A tyrosine, one residue from the end of the chain, offers the only aromatic ring in this site on the F0F1 ATP synthase epsilon subunit from Candidatus Dependentiae. The rest is largely a face of β-strands rich in aliphatic side chains, bordered by prolines and a glutamate. All structures and outcomes here are computed predictions, not laboratory measurements.

Target sequence: MKFTLISPTGSQVLEINWLEVETATGNFVIQPGHAPLIAPLAPNKEIQLSLEDGSTTIMTLAGGILEVNRDDITLLAYS

Starting minibinder, 71 residues: QQQLVDEFVLEFIKRFKKAFSASTPDERFALIEIGRAVLEELKEDSSEGVDRLENLLDYLEENGYVAPWEQ

Structure prediction before any mutation:
Amino acid sequence: MKFTLISPTGSQVLEINWLEVETATGNFVIQPGHAPLIAPLAPNKEIQLSLEDGSTTIMTLAGGILEVNRDDITLLAYS
Amino acid sequence: QQQLVDEFVLEFIKRFKKAFSASTPDERFALIEIGRAVLEELKEDSSEGVDRLENLLDYLEENGYVAPWEQ
């Protein structure tokens, strides 16, 4: 599943197995084939990503907007 | 660096408008708070993108969170 992070300092693309985020409307675990979603992140929350190698990465973000479209995730975020 | 900030803000505005149009009033309030947090993070950048976002958020707050692109 393709994860694209766009920030004021640049962009980054990762291949991930899943993403866990807290949004203004709820906490979501995003897996391949997830239904389309666009939502703001809850402010000052951590997100978790499972990388292809099975490791988990945690990012702390001040906020952003998450867009999910099946196997593509775009996160516009600032920290 | 300023070019990257403008690109980010223009992409942010695009998705902000899309999310705002799909949102309930409570979700719209949360979106505006996120927009203000973005402006605060970027307040030292004197760019067209930052100015556009500020004007958009000012408009939405002054007009009861009603989207100008829907009127």
């Amino acid at each position: 599943m393709k994860f694209t992070l766009i920030s004021p300092t640049g962009s980054q693309v990762l291949e991930i197995n899943w993403l866990e985020v807290e949004t203004a409307t709820g906490n979501f675990v995003i897996q391949p084939g997830h239904a389309p979603l666009i939502a703001p992140l809850a402010p000052n929350k951590e997100i978790q990503l499972s990388l292809e190698d099975g490791s988990t990465t945690i990012m702390t973000l001040a906020g952003g907007i998450l867009e999910v479209n099946r196997d593509d995730i775009t996160l516009l975020a600032y920290s | 660096q300023q070019q990257l900030v403008d690109e980010f803000v223009l992409e942010f505005i695009k998705r902000f408008k899309k999310a705002f149009s799909a949102s309930t009033p409570d979700e719209r309030f949360a979106l505006i708070e996120i927009g203000r947090a973005v402006l605060e993070e970027l307040k030292e950048d004197s760019s067209e993108g930052v100015d556009r976002l500020e004007n958009l958020l000012d408009y939405l707050e002054e007009n009861g969170y009603v989207a100008p692109w829907e009127q």

From the binder's first helix, Phe8 nestles among target Ile6, Ser7, Pro8, Leu76 and Ala77. Binder Phe12 and Phe16 cover target Ile65, while Arg15 and Lys18 form salt bridges to target Glu67. The second helix reaches target Pro8, Thr25, Pro40, Ile65 and Tyr78. Mutations are always in the binder, and each variant is built on and compared with the template, the best design so far.

Lys18→Glu/Glu27→Arg/Glu41→Asp on the binder lowers predicted binding relative to the template. Lys18 pairs with target Glu67, Glu27 lies against target Thr25, and Glu41 has no stable partner. The variant cannot be placed reliably, so repulsion between Glu18 and target Glu67 is only a plausible cause.

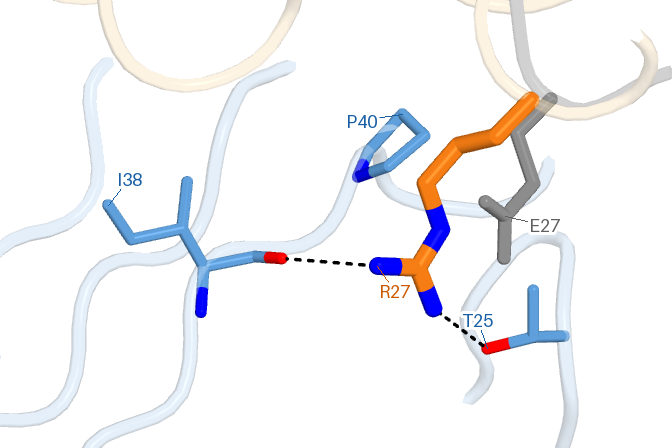
Glu27→Arg, with the old side chain gray, the new one orange, and target Thr25, Ile38 and Pro40 blue. Dashes in these pictures mark polar contacts in a single prediction; only those that persist from model to model count as bonds in the text.

Consider Phe8→Arg/Lys18→Val/Ala30→Ser, which is predicted to worsen binding greatly. No dependable complex emerges. Putting a charge in Phe8's nonpolar niche probably hurts, and valine cannot keep the salt bridge to target Glu67. Ala30, which only brushes target Ala24, has less to lose.

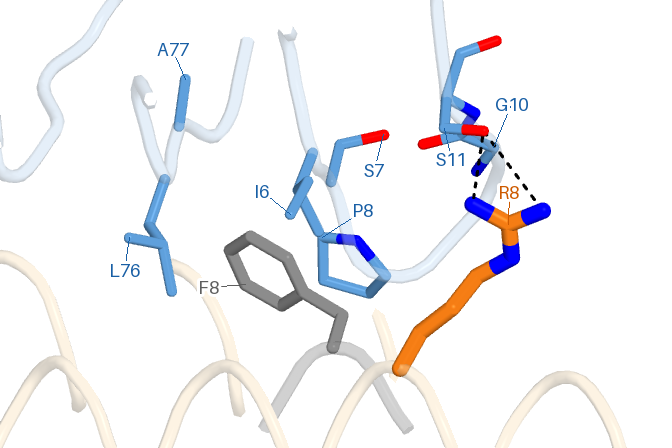
Phe8→Arg among target Ile6, Ser7, Pro8, Leu76 and Ala77.

When Phe8→Ile/Arg15→Lys/Lys18→Pro is applied, modelled binding weakens sharply. The binder's placement becomes uncertain. The mutations remove the ring at position 8, alter both partners of target Glu67 and put a helix-breaking proline in the first helix; any of these could contribute.

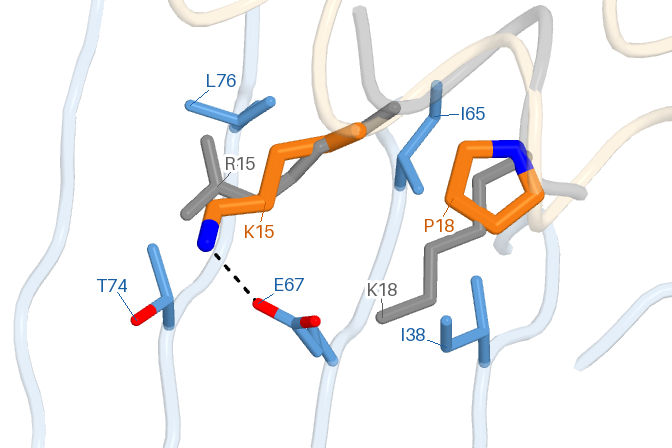
Arg15→Lys/Lys18→Pro with target Ile38, Ile65, Glu67 and Leu76.

With Ala30→Leu/Glu41→Tyr, the predicted association improves, and this variant becomes the template. On the second helix, Leu30 reaches target Ala24, Pro40 and Pro43, where alanine only grazes the first. Tyr41 replaces an unengaged glutamate and lies against target Pro8 and Tyr78, and binder Phe8 now meets that tyrosine too. Both mutations plausibly bury more nonpolar surface.

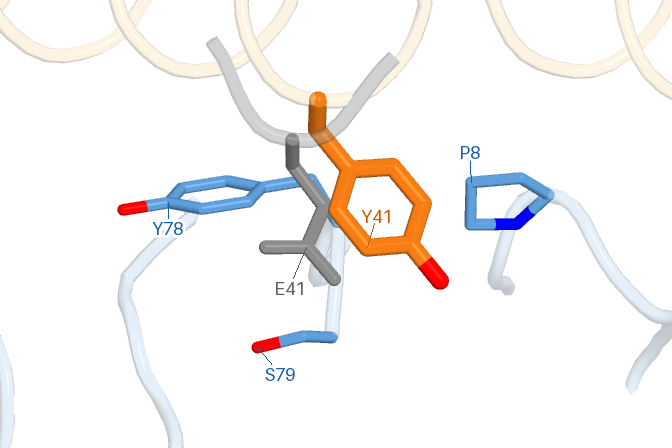
Glu41→Tyr beside target Pro8, Tyr78 and Ser79.

According to the prediction, the Phe8→Leu/Leu30→Val/Tyr41→Phe variant binds far worse than the template. It yields no trustworthy arrangement. The new residues are all hydrophobic, which suggests that shape and reach around target Pro8, Pro40 and Tyr78, or the lost hydroxyl, also matter.

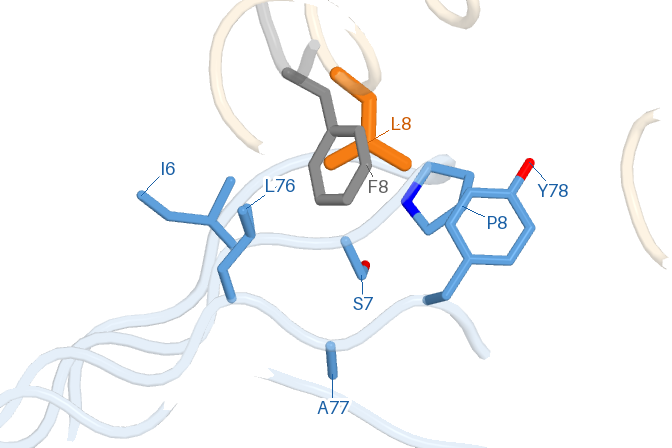
Phe8→Leu with target Ile6, Pro8, Leu76 and Tyr78.

Glu11→Leu/Gly35→Val/Val38→Ala leaves predicted binding about level, and the template stays. Leu11 gains target Ile6, Ala38 keeps target Tyr78, and position 35 remains unengaged. Binder Phe12 picks up target Tyr78, but Phe16 loses target Ile65, and Tyr41 trades target Pro8 for Ala62. Gains and losses may cancel.

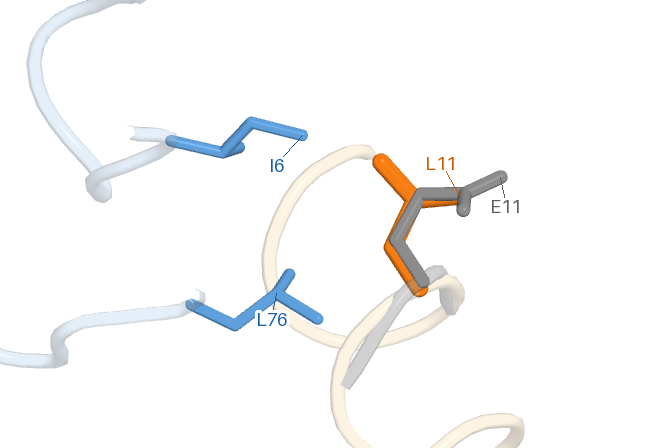
Glu11→Leu near target Ile6 and Leu76.

Consider Ala22→Val/Leu42→Val, which is expected to leave binding much the same and is not kept. Either residue at position 22 just grazes target Ile38. The shorter Val42 lets go of target Pro8, and binder Phe16 loses target Ile65, suggesting that neither contact is essential here.

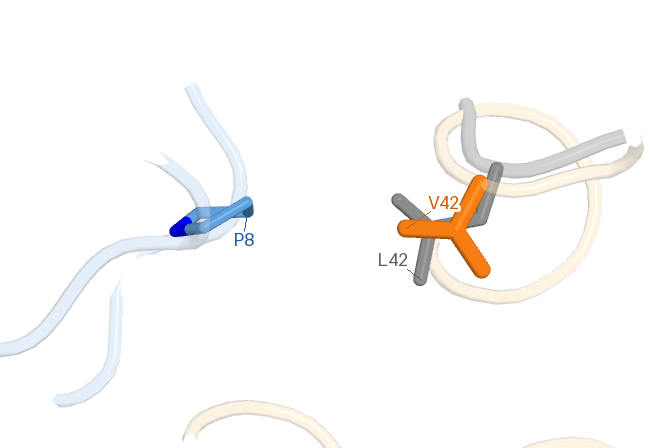
Leu42→Val beside target Pro8.

When Phe8→Ala/Lys18→Glu/Leu31→Ile is applied, binding is predicted to weaken severely. With no reliable structure, the reasons are inferred: alanine cannot fill Phe8's niche, Glu18 would face the like charge of target Glu67, and β-branched Ile31 may fit target Pro40 and Ile65 less well.

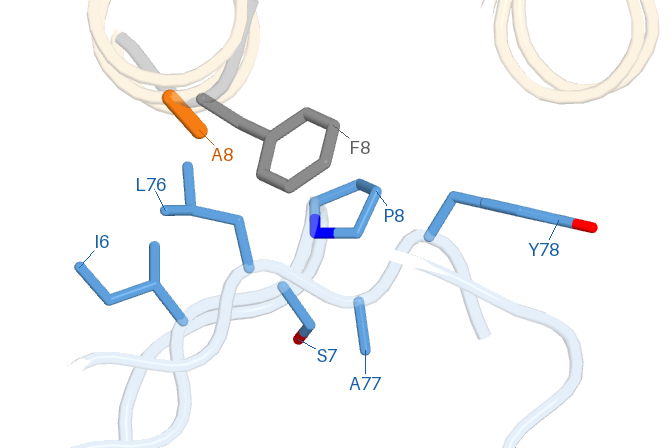
Phe8→Ala, overlaid on the template's pose, with target Ile6, Pro8, Leu76 and Tyr78.

With Arg15→Gln/Ala37→Tyr, the computed association deteriorates greatly. The binder finds no convincing position. Glutamine gives up the charge that pairs with target Glu67, while Tyr37 may be too bulky where alanine already rests on target Tyr78. This variant cannot separate the two effects.

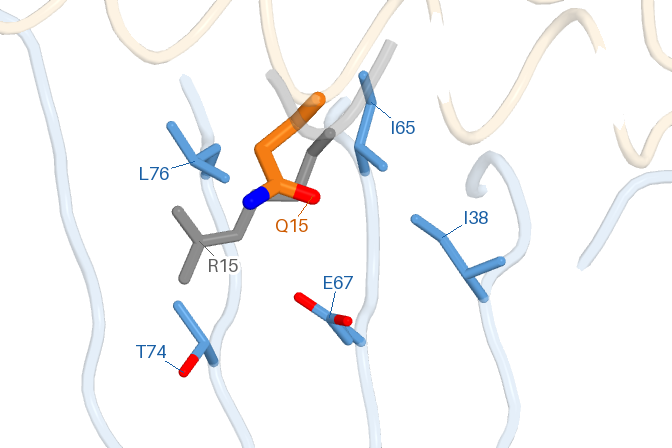
Arg15→Gln with target Ile38, Ile65, Glu67 and Leu76.

The prediction has Leu31→Met/Tyr41→Asp binding worse than the template. Met31 keeps target Pro40 but loses Ile65. Asp41 still touches target Tyr78, but neither it nor binder Leu42 reaches target Pro8. Thinner nonpolar coverage is a likely cost.

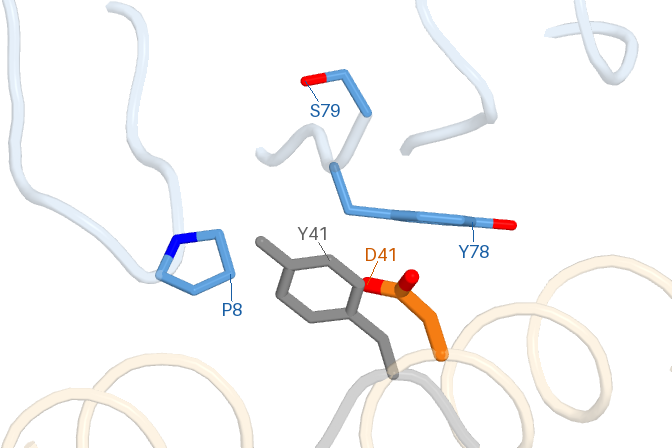
Tyr41→Asp beside target Pro8, Tyr78 and Ser79.

Leu4→Ile/Ala22→Val/Ala37→Gly raises predicted binding, and all three mutations enter the template. Ile4 settles against the target loop at Thr9, which leucine only skims, while Val22 remains marginal at target Ile38. Gly37 and Phe8 both ease away from target Tyr78. The loop contact or extra room for that ring may help, though neither is isolated.

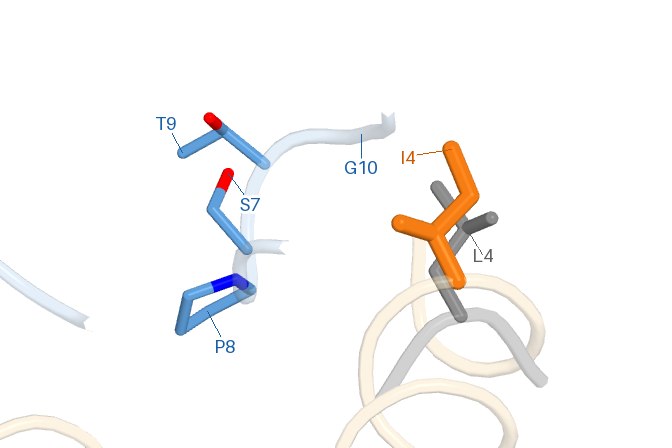
Leu4→Ile along target Ser7, Pro8, Thr9 and Gly10.

Consider Arg15→Thr/Ile34→Thr/Gly49→Ala, which improves modelled binding and is carried forward. Thr15 keeps target Ile65 and Leu76 but gives up Ile38 and the Glu67 salt bridge, so that pairing appears dispensable. Thr34 keeps target Gly64 and loses Pro40, while binder Glu11 gains target Leu76. These contacts do not readily explain the improvement; Ala49, off the interface, might steady the third helix.

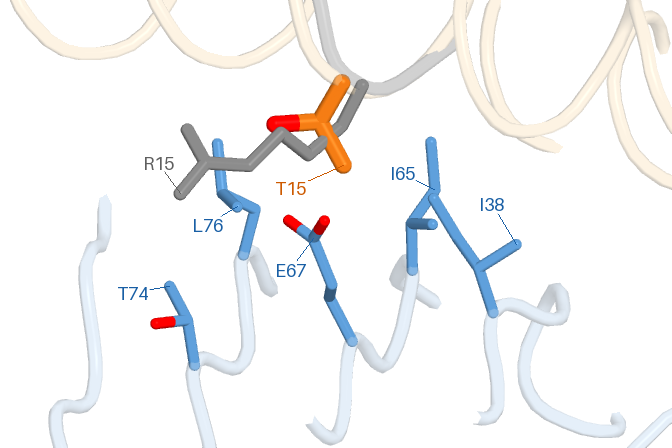
Arg15→Thr with target Ile38, Ile65, Glu67 and Leu76.

When Leu31→Met/Gly37→Val/Tyr41→Gly is applied, expected binding falls steeply. Met31 retains leucine's partners and Val37 reaches target Ala62, but Gly41 offers only a backbone hydrogen bond to target Tyr78 in place of ring packing. Although binder Val5 gains target Pro8, Leu30 loses target Pro40 and Val38 loses target Tyr78. The missing ring and added bulk may unseat the second helix.

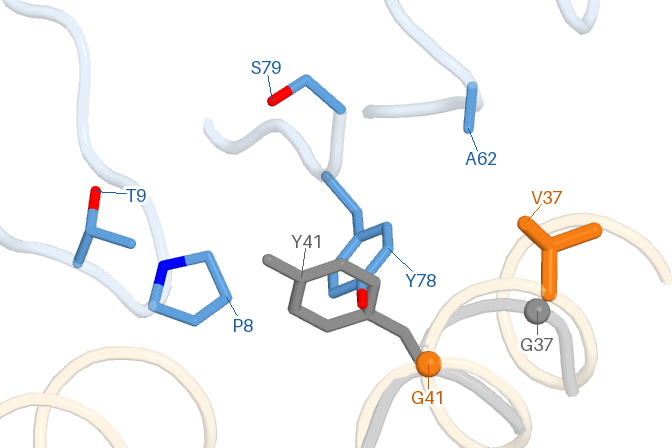
Tyr41→Gly/Gly37→Val with target Pro8, Ala62 and Tyr78.

With Asp26→Glu/Tyr65→Lys, the predicted association improves, giving a new template. Neither position touches the target steadily before or after, so contacts offer no explanation. Glutamate's greater helix propensity in the second helix, or the changed surface of the loop at position 65, could act indirectly.

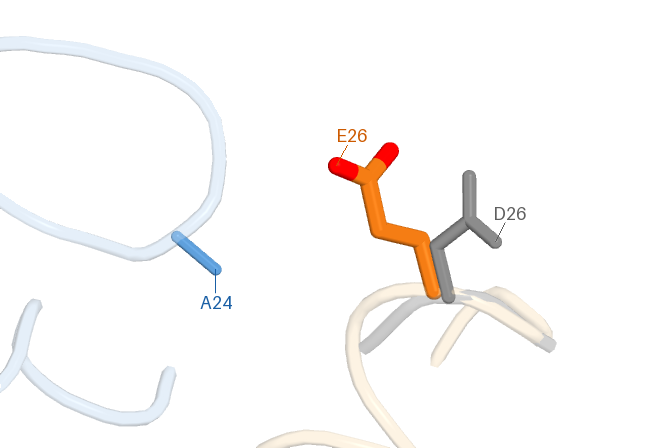
Asp26→Glu with target Ala24.

According to the prediction, Glu11→Leu/Tyr41→Glu/Leu42→Val binds less well than the template. Leu11 adds target Ile6, and positions 41 and 42 keep their partners. Binder Phe12 gains target Leu76 and Lys18 gains target Ile38, but Phe8 loses target Ala77. A charged glutamate may cover target Pro8 and Tyr78 poorly compared with a ring, even while touching both.

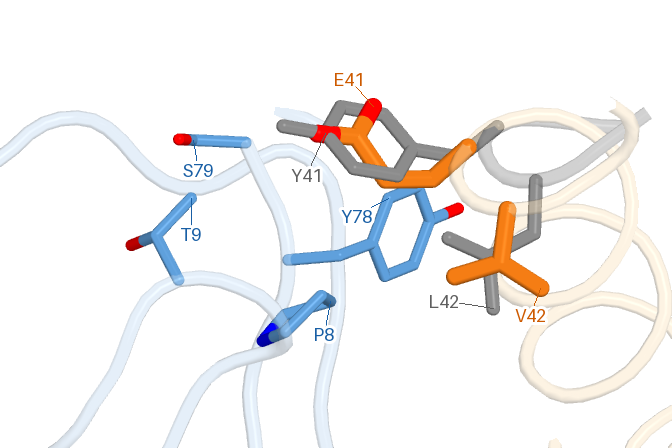
Tyr41→Glu/Leu42→Val with target Pro8, Thr9 and Tyr78.

Glu11→Leu/Phe16→Ala/Thr34→Ile brings computed binding down. Leu11 again adds target Ile6 and Ile34 regains target Pro40, but Ala16 scarcely reaches target Ile65, and binder Leu30 loses target Ala24. Removing the Phe16 ring may cost more, at the interface or within the binder, than the new packing returns.

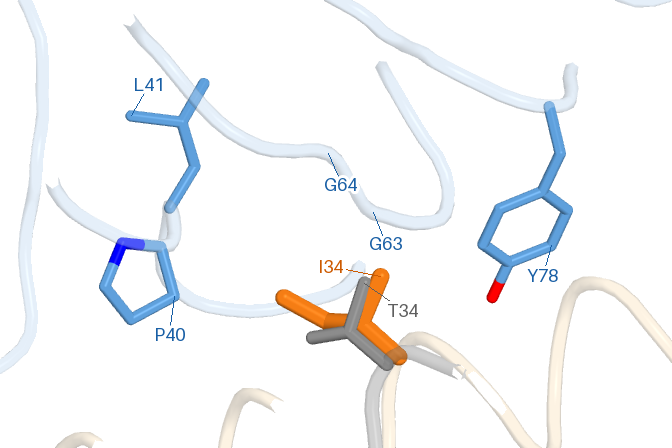
Thr34→Ile with target Pro40, Gly63, Gly64 and Tyr78.

Consider Phe8→Tyr/Glu27→Asp, which makes predicted binding far worse. Tyr8 stays in the niche and hydrogen-bonds to the backbone of target Ala77, but loses target Leu76, which binder Phe12 picks up. Position 27 shifts from target Thr25 to Pro40. The hydrogen bond may not repay burying a hydroxyl, though Asp27 could share the blame.

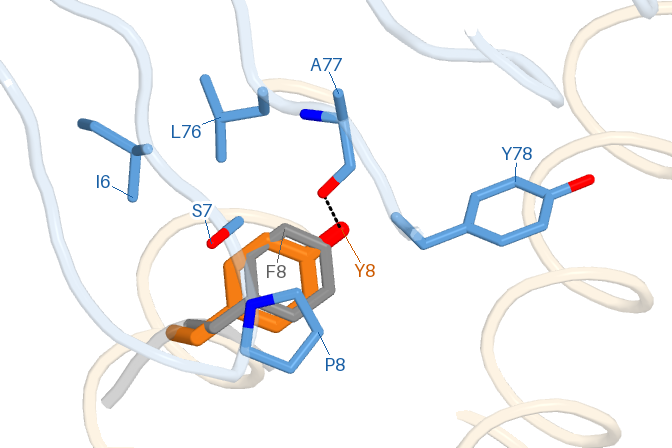
Phe8→Tyr among target Ile6, Pro8, Leu76 and Ala77.

When Gly37→Ala/Tyr41→Arg is applied, binding is expected to weaken. Binder Ala37, Arg41, Phe8 and Thr34 all press against target Tyr78, and the arginine hydrogen-bonds to its backbone. Position 41 no longer covers target Pro8, however, and gathering around the tyrosine apparently does not compensate.

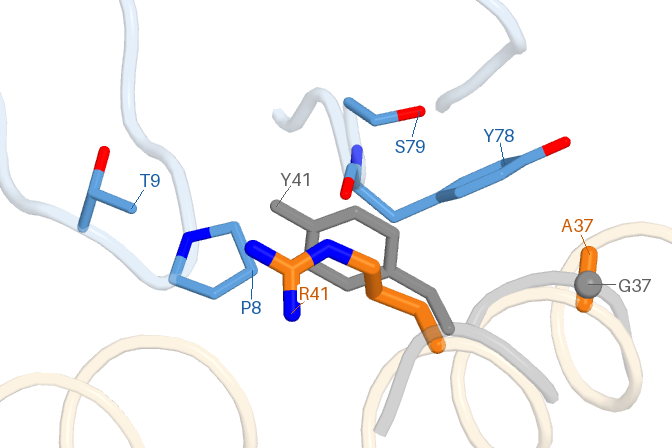
Tyr41→Arg/Gly37→Ala with target Pro8, Tyr78 and Ser79.

The best design overall is the template completed by Asp26→Glu/Tyr65→Lys, predicted to bind far better than the start and with a confidently modelled interface. It also carries Ile4, Thr15, Val22, Leu30, Thr34, Gly37, Tyr41 and Ala49.

Final sequence: QQQIVDEFVLEFIKTFKKAFSVSTPEERFLLIETGRGVLEYLKEDSSEAVDRLENLLDYLEENGKVAPWEQ

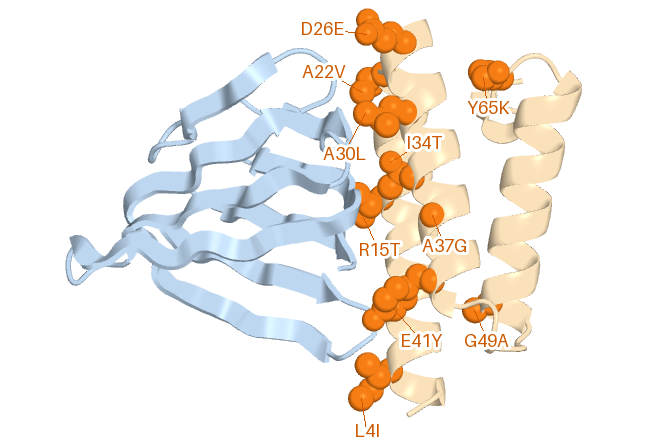
The whole final complex, with the target pale blue, the binder pale orange, and side chains that differ from the start as orange spheres.

The predictions favor two helices presenting closely fitted, mostly nonpolar side chains, although mutations always come in groups and each single preference is an inference. On the first helix, they favor phenylalanine at position 8 among target Ile6, Pro8 and Leu76, supported by Ile4 at target Thr9. Binder Phe12, Thr15 and Phe16 cover target Ile65, and Lys18 supplies a positive charge for target Glu67. On the second helix, they favor leucines at 30 and 31 around target Pro40, small residues at 34 and 37, and tyrosine at 41 spanning target Pro8 and Tyr78.

They disfavor replacing binder Phe8, even conservatively, as well as an acid or proline at 18, bulk at 37, and a charged residue or glycine at 41. An added contact or hydrogen bond does not appear to make up for disturbing the binder's aromatic packing.